The target was an MliC family protein from Vibrio.

Target sequence: MKNGLFVFLSATLLLAGCSQTLTGSDAPLLQHYQCAAGGSFDVSYPDQQSALLRVGGKQYTLLQVPAASGVKYVLDDKSNPQSVMLHTKGDEATLELSSTFYKACKIQ

Starting nanobody, numbered sequentially along the chain: EVQVVESGGGLVQPGGSLRLSCAASGFSPGVEIPLMGWYRQAPGNQHERVAIIAISGRTKYPDSVKGRFTISRDNAKNTGYLQMNSLKSEDTAVYYCATVNWDSEYGYNRYWGQGTQVTVSS

This is the structural model for those sequences.
């Protein structure tokens, strides 16, 4: 909706607003988890409410959900988000992939 | 080459609204963008995430904007949007769009736009 034209000069803009910018590209740090019973996976955390999981040559986008302790992420899928669940606490993690469990996993 | 371009910033009075757009291009055919997000940086501050949206349409917001800002995306156009309502002077910042893409060789890349200025002032 065009709500009419406003003309407002940027007299309120401060020089400090140009002191730092986000530009270009970056690669989120991959965290490698090695699990006690065997198996491993990689996770990148673009922010605190999302995770990008790589396991078994497959890639999964996960979103944070409430957890009683640590941080829990579930699959970005409308029908079956519980088919992939990642739970982290400190440098430890567990991953449930369908019915397969990766337990006692630690950042290497 | 991948490019991310924001638009829609400007000057607005407190209580007003703005809608930002984020056009992402330059991907290989068939590449999906699992996550798009909006971040902001005010003078003298660290940057802050204000919204993320996943390819399924699910979203996350910090408490500072929840209920006032709405992120959306058009997957066919690789375009994201941020509807900002009930704007406050504290929302004054440069707003950046970011995409997180699968098209890196063995990892993920995040691509940032150049930013668009939003100024909330009477």
């Amino acid at each position: 909706m065009k709500n009419g034209l406003f003309v407002f000069l940027s007299a309120t803009l401060l020089l400090a607003g140009c002191s730092q910018t986000l530009t270009g590209s970056d690669a989120p740090l991959l965290q490698h988890y090695q699990c006690a019973a065997g198996g491993s996976f990689d996770v990148s955390y673009p922010d605190q409410q999302s995770a990008l999981l790589r396991v078994g040559g497959k890639q999964y986008t996960l979103l944070q959900v409430p957890a009683a302790s640590g941080v829990k992420y579930v699959l970005d899928d409308k029908s079956n988000p519980q088919s992939v669940m990642l739970h982290t606490k400190g440098d430890e993690a567990t991953l449930e992939l369908s019915s397969t469990f990766y337990k006692a996993c630690k950042i290497q | 080459e991948v490019q991310v371009v924001e638009s829609g910033g400007g000057l607005v009075q407190p209580g007003g609204s703005l809608r930002l757009s984020c056009a992402a291009s330059g991907f290989s055919p068939g590449v999906e963008i699992p996550l798009m997000g909006w971040y902001r940086q005010a003078p003298g501050n660290q940057h802050e995430r204000v919204a993320i949206i996943a390819i399924s349409g699910r979203t996350k917001y910090p408490d500072s904007v929840k209920g006032r800002f709405t992120i959306s995306r058009d997957n066919a156009k690789n375009t994201g949007y941020l509807q900002m309502n009930s704007l406050k002077s504290e929302d004054t910042a440069v707003y950046y769009c970011a995409t997180v893409n699968w098209d890196s060789e063995y990892g993920y890349n995040r691509y940032w736009g150049q930013g668009t200025q939003v100024t909330v002032s009477s």

All structures and binding effects described here were predicted by computation, and none was measured.

## Round 1: W102L/R110T/Y111L

In the binder's CDR3, W102 lay against target L52 and Q59, and Y111 against target S25. Binder R110 formed a salt bridge with target D26 and hydrogen bonds to the D26 and P46 backbones. The modelled interaction got much weaker, and the starting design stayed the parent. The variant could not be placed reliably. Removing two aromatic rings and a charge may have been too much at once.

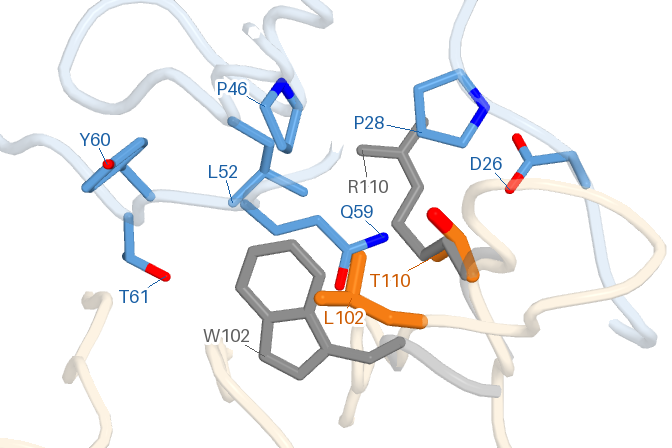
R110T and W102L overlaid on the parent's pose near target D26, P46, L52 and Q59, with old side chains gray, new ones orange and target residues blue. Dashes in these pictures mark polar contacts in a single prediction; a bond that most other predictions lack is treated as absent in the text.

## Round 2: N109V

CDR3 residue N109 only grazed target D26, A27 and P28. Valine brought a large predicted loss and was dropped. No dependable binding position emerged, which the asparagine's faint contacts did not explain.

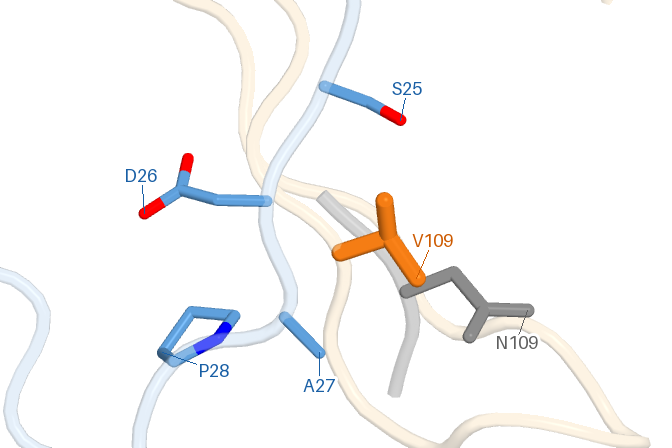
N109V beside target S25, D26, A27 and P28.

## Round 3: I55P

I55, in CDR2, made marginal contact with target D76. Proline gave a predicted gain and entered the parent. The binder shifted, setting P55 against target T61. Binder R58 gained a salt bridge to target D76, and binder P34 traded packing on T61 for a backbone hydrogen bond, while binder L35 left target S50 and T61. Proline restricts the backbone and may have favored this loop arrangement.

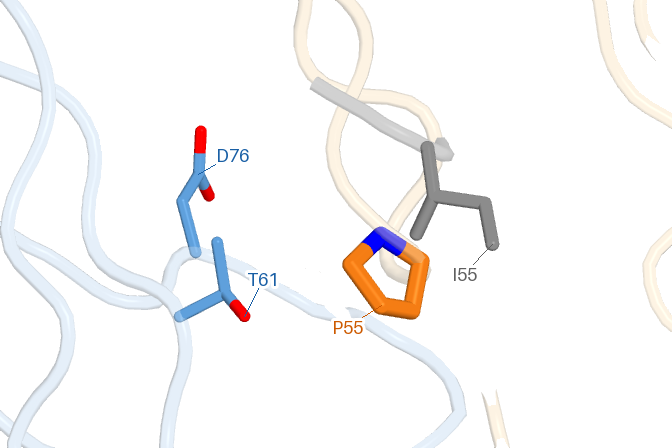
I55P with target T61 and D76.

## Round 4: T59A/R110K

CDR2 residue T59 brushed target L63, and binder R110 hydrogen-bonded to the backbone of target P46. The modelled interaction got stronger, and both edits were kept. A59 and K110 reproduced the old contacts. Elsewhere, binder L35 regained target S50, framework Y39 hydrogen-bonded to target D47, and framework R49 met target Q49. The benefit was probably indirect and could not be assigned to either edit.

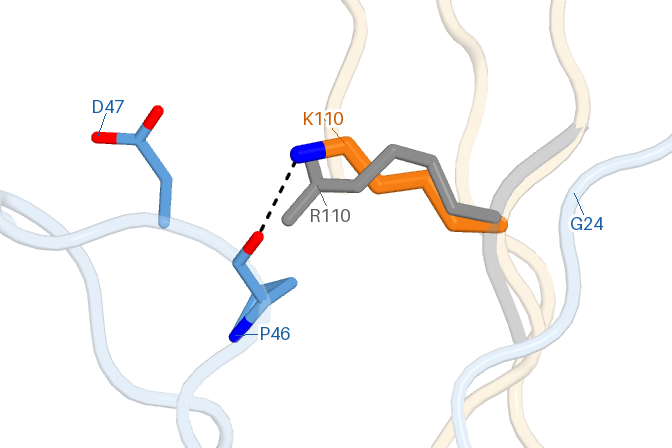
R110K near target G24, P46 and D47, with the old binder overlaid on the new pose.

## Round 5: P55S/R58H/K110Y

Binder P55 rested on target T61, R58 lay against target L63 and paired with D76, and K110 bonded to the target's P46 backbone. A large predicted loss left the parent unchanged. The complex was too uncertain to interpret, though giving up two positive charges near acidic target residues, along with the rigid proline, was a plausible cause.

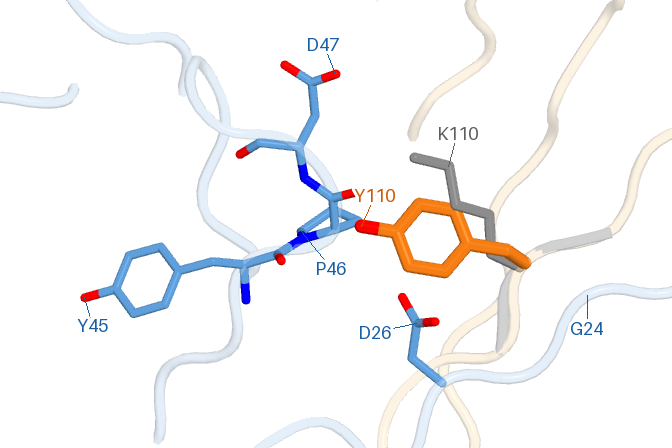
K110Y overlaid on the parent's pose near target D26, P46 and D47.

## Round 6: P55K/S56G/N109I

In CDR2, P55 touched target T61 and S56 touched target D77, while CDR3 residue N109 skimmed target G24. The modelled interaction weakened, so the edits were discarded. In a shifted pose, K55 scarcely reached target D76, the G56 backbone bonded to D76, and I109 had no lasting partner. Binder P34 exchanged its hydrogen bond to T61 for packing. A more flexible CDR2 may have undone the seating gained with proline.

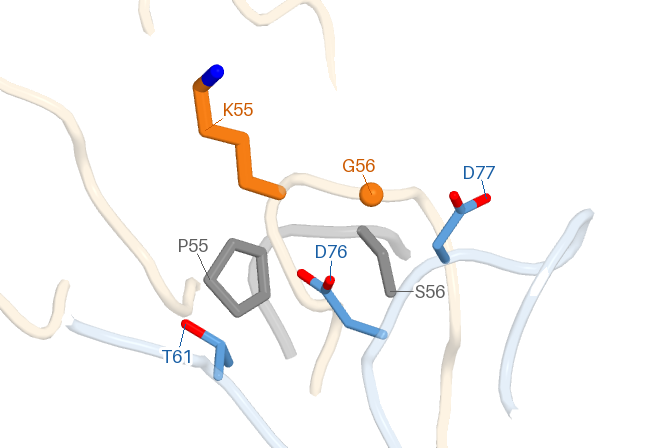
S56G and P55K with target T61, D76 and D77.

## Round 7: P34F

The backbone of CDR1 residue P34 hydrogen-bonded to target T61. Phenylalanine caused a large predicted loss, and proline stayed. F34 hardly met T61, and binder L35, A54 and R58 lost their packing on target S50, T61 and D76 respectively. New contacts from binder A54 and S56 to D76 did not compensate. The ring was probably too bulky for this close approach.

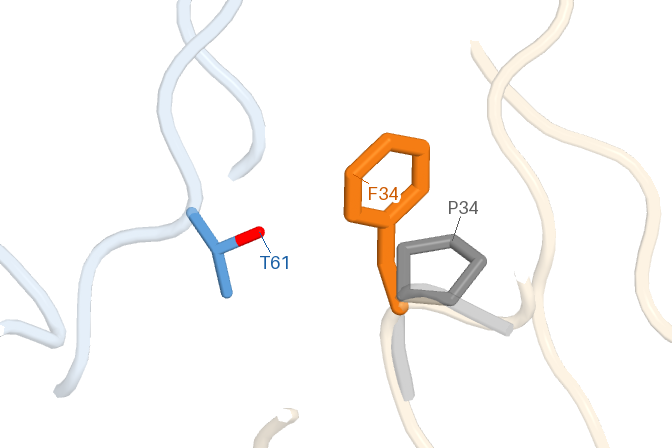
P34F beside target T61, with the old binder overlaid on the new pose.

## Round 8: R58L/K60S

Both CDR2 residues lay against target L63. R58 also formed the salt bridge with target D76, while K60 touched target Q49 and bonded to the Q64 backbone. The result was a predicted gain and a new parent. The pose moved, with L58 settling on target L63, D76 and D77 and S60 keeping only light contact. Binder I52 reached L63, and binder S56 bonded to the backbone of target L75. Nonpolar packing around L63 apparently outweighed the lost polar links, which often contribute little when exposed to water.

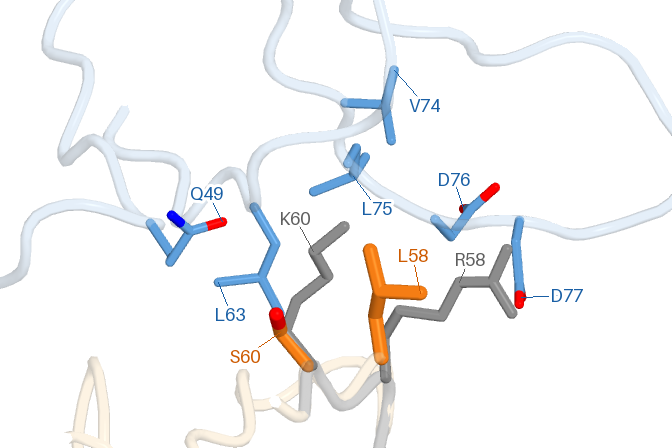
R58L and K60S near target Q49, L63, D76 and D77, with the old binder overlaid on the new pose.

## Round 9: L58Y/A59L/E105R

Binder L58 covered target L63, D76 and D77, while binder A59 and E105 just reached target L63 and L30 respectively. The modelled interaction became far weaker, and the parent stood. Y58 added contacts with target V74 and L75, L59 stayed peripheral, and R105 found no stable partner. As the binder shifted, its A54 left L63 and its Y108 left target S44 and L52. Extra bulk in CDR2 may have bought local contact at the expense of CDR3.

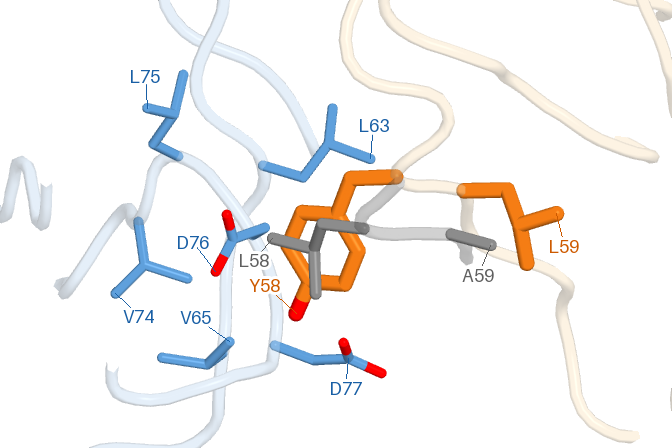
L58Y and A59L with target L63, V74, L75, D76 and D77.

## Round 10: A54S/K110N

CDR2 residue A54 sat against target T61 and L63, and binder K110 bonded to the backbone of target P46. This pair produced a large predicted loss and was not kept. No trustworthy pose was found. Serine may have put a hydroxyl where a methyl fitted, or asparagine may have lacked lysine's reach and charge.

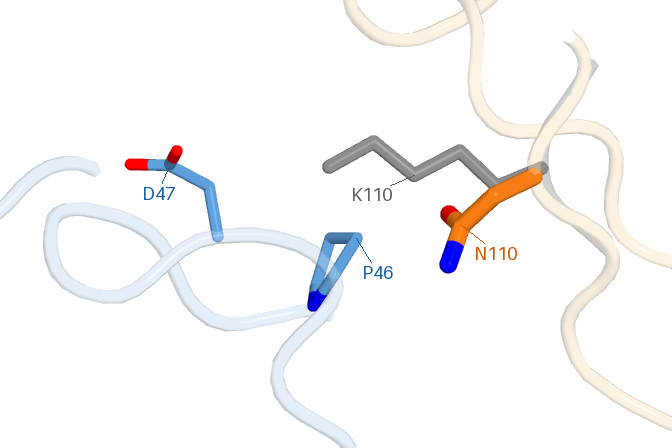
K110N overlaid on the parent's pose beside target P46 and D47.

## Round 11: I52F/D103Q

I52 in CDR2 contacted target D47, Q49 and L63, whereas D103 in CDR3 only brushed target R54. The predicted loss was large, and both edits were dropped. In the altered pose, F52 retained only D47 and Q103 made no consistent contact, although binder S60 gained a hydrogen bond to Q49. A flat ring may have fitted poorly in the space that branched isoleucine had filled.

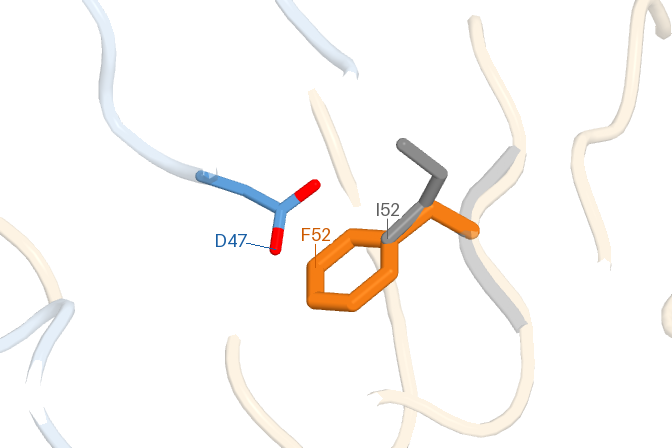
I52F beside target D47, with the old binder overlaid on the new pose.

## Round 12: L35D/E105S

CDR1 residue L35 nestled against target P46 and S50, and binder E105 grazed target L30. The modelled interaction weakened sharply, leaving the parent in place. The variant had no well-defined position on the target. Aspartate was the likelier culprit, since it put a negative charge at a packing site near target D47, but it was not tested alone.

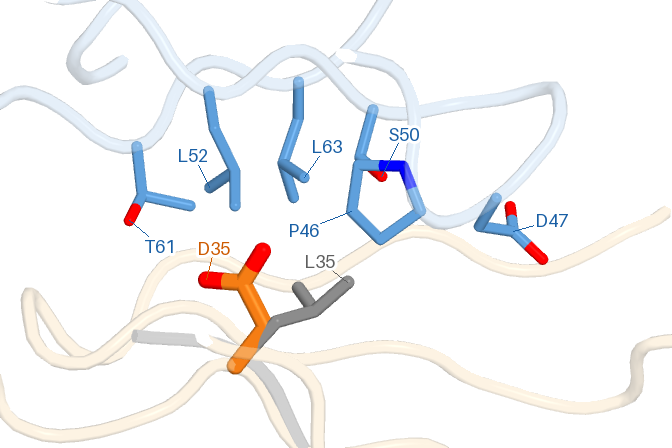
L35D overlaid on the parent's pose near target P46, D47 and S50.

## Round 13: L58M/W102L

Binder L58 lay on target L63, D76 and D77, and binder W102 spanned target L52, R54, Q59 and Y60. Predicted binding was essentially unchanged, and the parent was retained. After a shift, M58 kept leucine's partners and added target V74, while L102 held only Q59. Either both hydrophobic replacements were tolerated, or a benefit at one position offset a cost at the other.

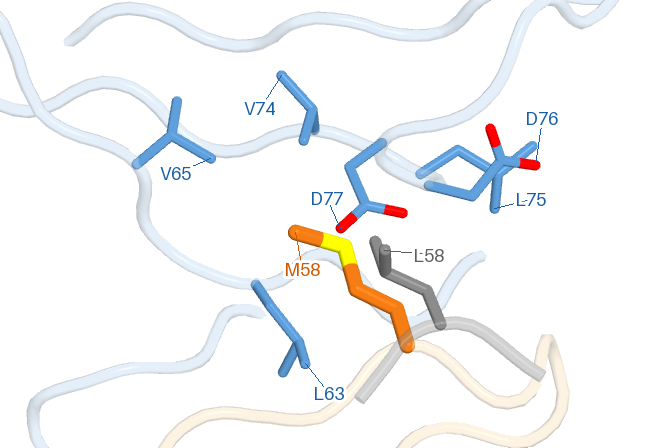
L58M with target L63, V74, D76 and D77.

## Round 14: P34A/N101H/Y108V

Binder P34 made its backbone hydrogen bond to target T61, and CDR3 residue N101 had no regular target contact. Binder Y108 lay across target P28, S44, Y45, P46 and L52, bonding to the Y45 backbone. The modelled interaction got stronger, and all three edits passed into the parent.

A34 kept the T61 bond and added packing on L52, V108 retained P28, S44 and L52, and H101 stayed unengaged. In the shifted pose, binder W102 reached target L30, and binder K110 gained packing on P28 and a backbone pairing with target D26. Binder L35 and L58 lost target P46 and D77 respectively. Smaller side chains may have let the loops settle closer, though no edit was isolated.

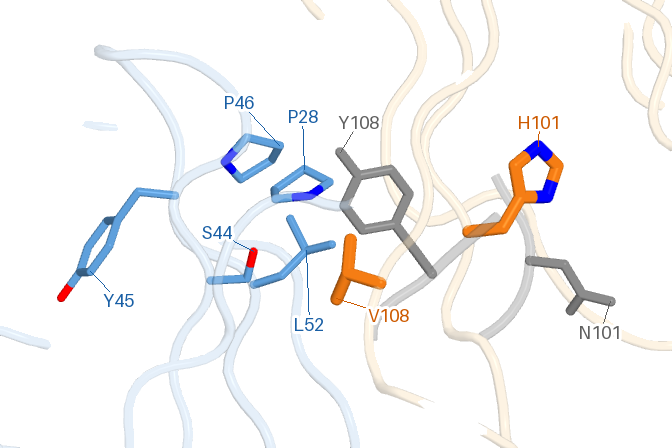
Y108V and N101H with target P28, S44, Y45, P46 and L52.

## Round 15: W102H

Binder W102 now stretched over target L30, L52, L53, R54 and Q59. Histidine led to a large predicted loss, so tryptophan remained. The variant's placement was unreliable. Because leucine had been tolerated alongside L58M, histidine's polarity probably mattered on this leucine-rich patch, beyond its smaller size.

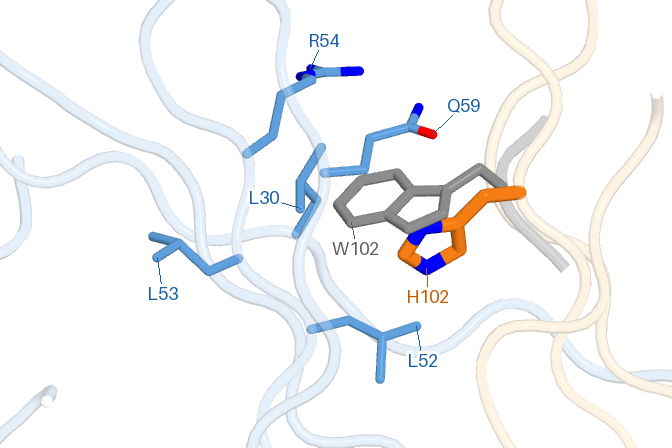
W102H overlaid on the parent's pose near target L30, L52, L53, R54 and Q59.

## Round 16: W102L/V108Y

Binder W102 covered that same patch, and binder V108 touched target P28, S44 and L52. The modelled interaction got weaker, and neither edit was carried forward. L102 again held only target Q59. Y108 recovered its bond to the backbone of target Y45, but the pose moved, so binder K110 lost target D26 and P28, and binder Y111 lost target S25. Reduced hydrophobic cover and a displaced end of CDR3 could both have contributed.

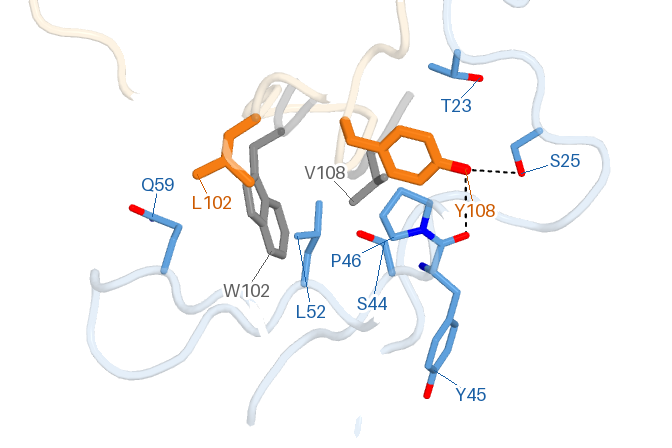
V108Y and W102L with target S44, Y45, P46, L52 and Q59.

## Round 17: A54F/P55K

Both CDR2 residues rested on target T61, and A54 also met target L63. A large predicted loss followed, and the parent was kept. F54 extended to target S50 and D76, and binder K55 and S56 hydrogen-bonded to D76. However, binder A34 lost target L52 and T61, and binder L35 lost S50. The enlarged CDR2 appeared to crowd CDR1 off the target.

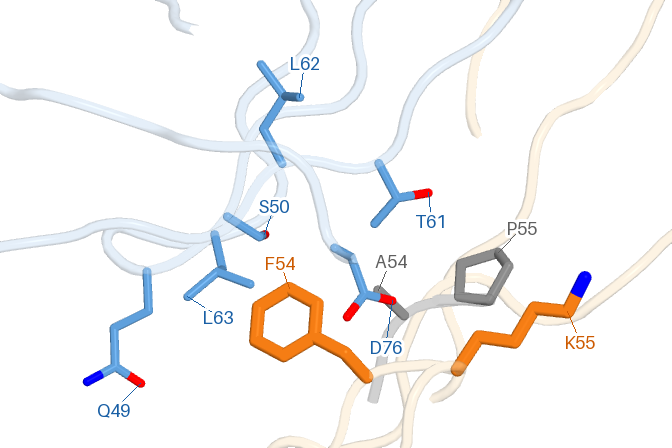
A54F and P55K with target S50, T61, L63 and D76.

## The best design and what the predictions favored

The best design came from round 14 and carried P34A/I55P/R58L/T59A/K60S/N101H/Y108V/R110K. It showed a large predicted gain over the start, with a confidently modelled interface.

Final sequence: EVQVVESGGGLVQPGGSLRLSCAASGFSPGVEIALMGWYRQAPGNQHERVAIIAPSGLASYPDSVKGRFTISRDNAKNTGYLQMNSLKSEDTAVYYCATVHWDSEYGVNKYWGQGTQVTVSS

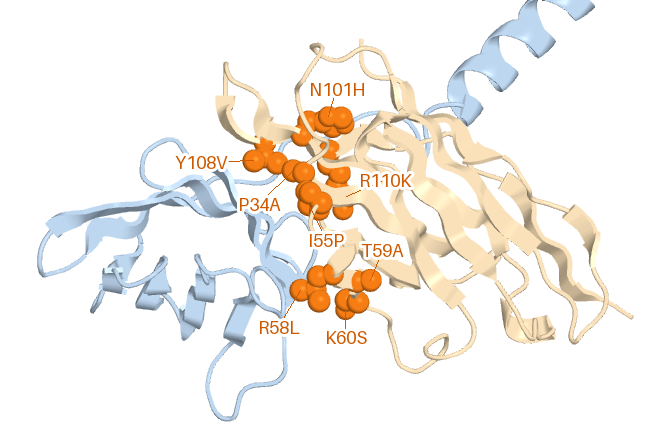
The whole final complex, with the target pale blue, the binder pale orange and side chains that differ from the start as orange spheres.

The predictions favored compact, nonpolar side chains against the target's strands. In CDR1, A34 and L35 covered target L52 and S50, with a backbone hydrogen bond to T61. In CDR2, I52, A54, P55 and L58 gathered around target T61 and L63, and proline was the only edit to give a predicted gain on its own. In CDR3, the preferred combination was a large hydrophobic residue at 102, over target L30, L52 and L53, and a small one at 108, beside target P28 and S44.

Polar contacts held the target's loops. Framework Y39 and R49 engaged target D47, and the backbones of binder K110 and W112 paired with target D26 and G24. A long, positive side chain at binder position 110 reached the backbone of target P46. Every variant lacking one fared much worse, though each also carried other edits.

The predictions argued against phenylalanine at binder position 34, histidine at 102 and valine at 109. Less directly, from combined edits, they disfavored aromatic rings at 52, 54 and 58, a negative charge at 35, and replacing P55. Overall, they favored side chains that let all three loops sit on the target together over bulkier ones that added contacts in one loop while dislodging another.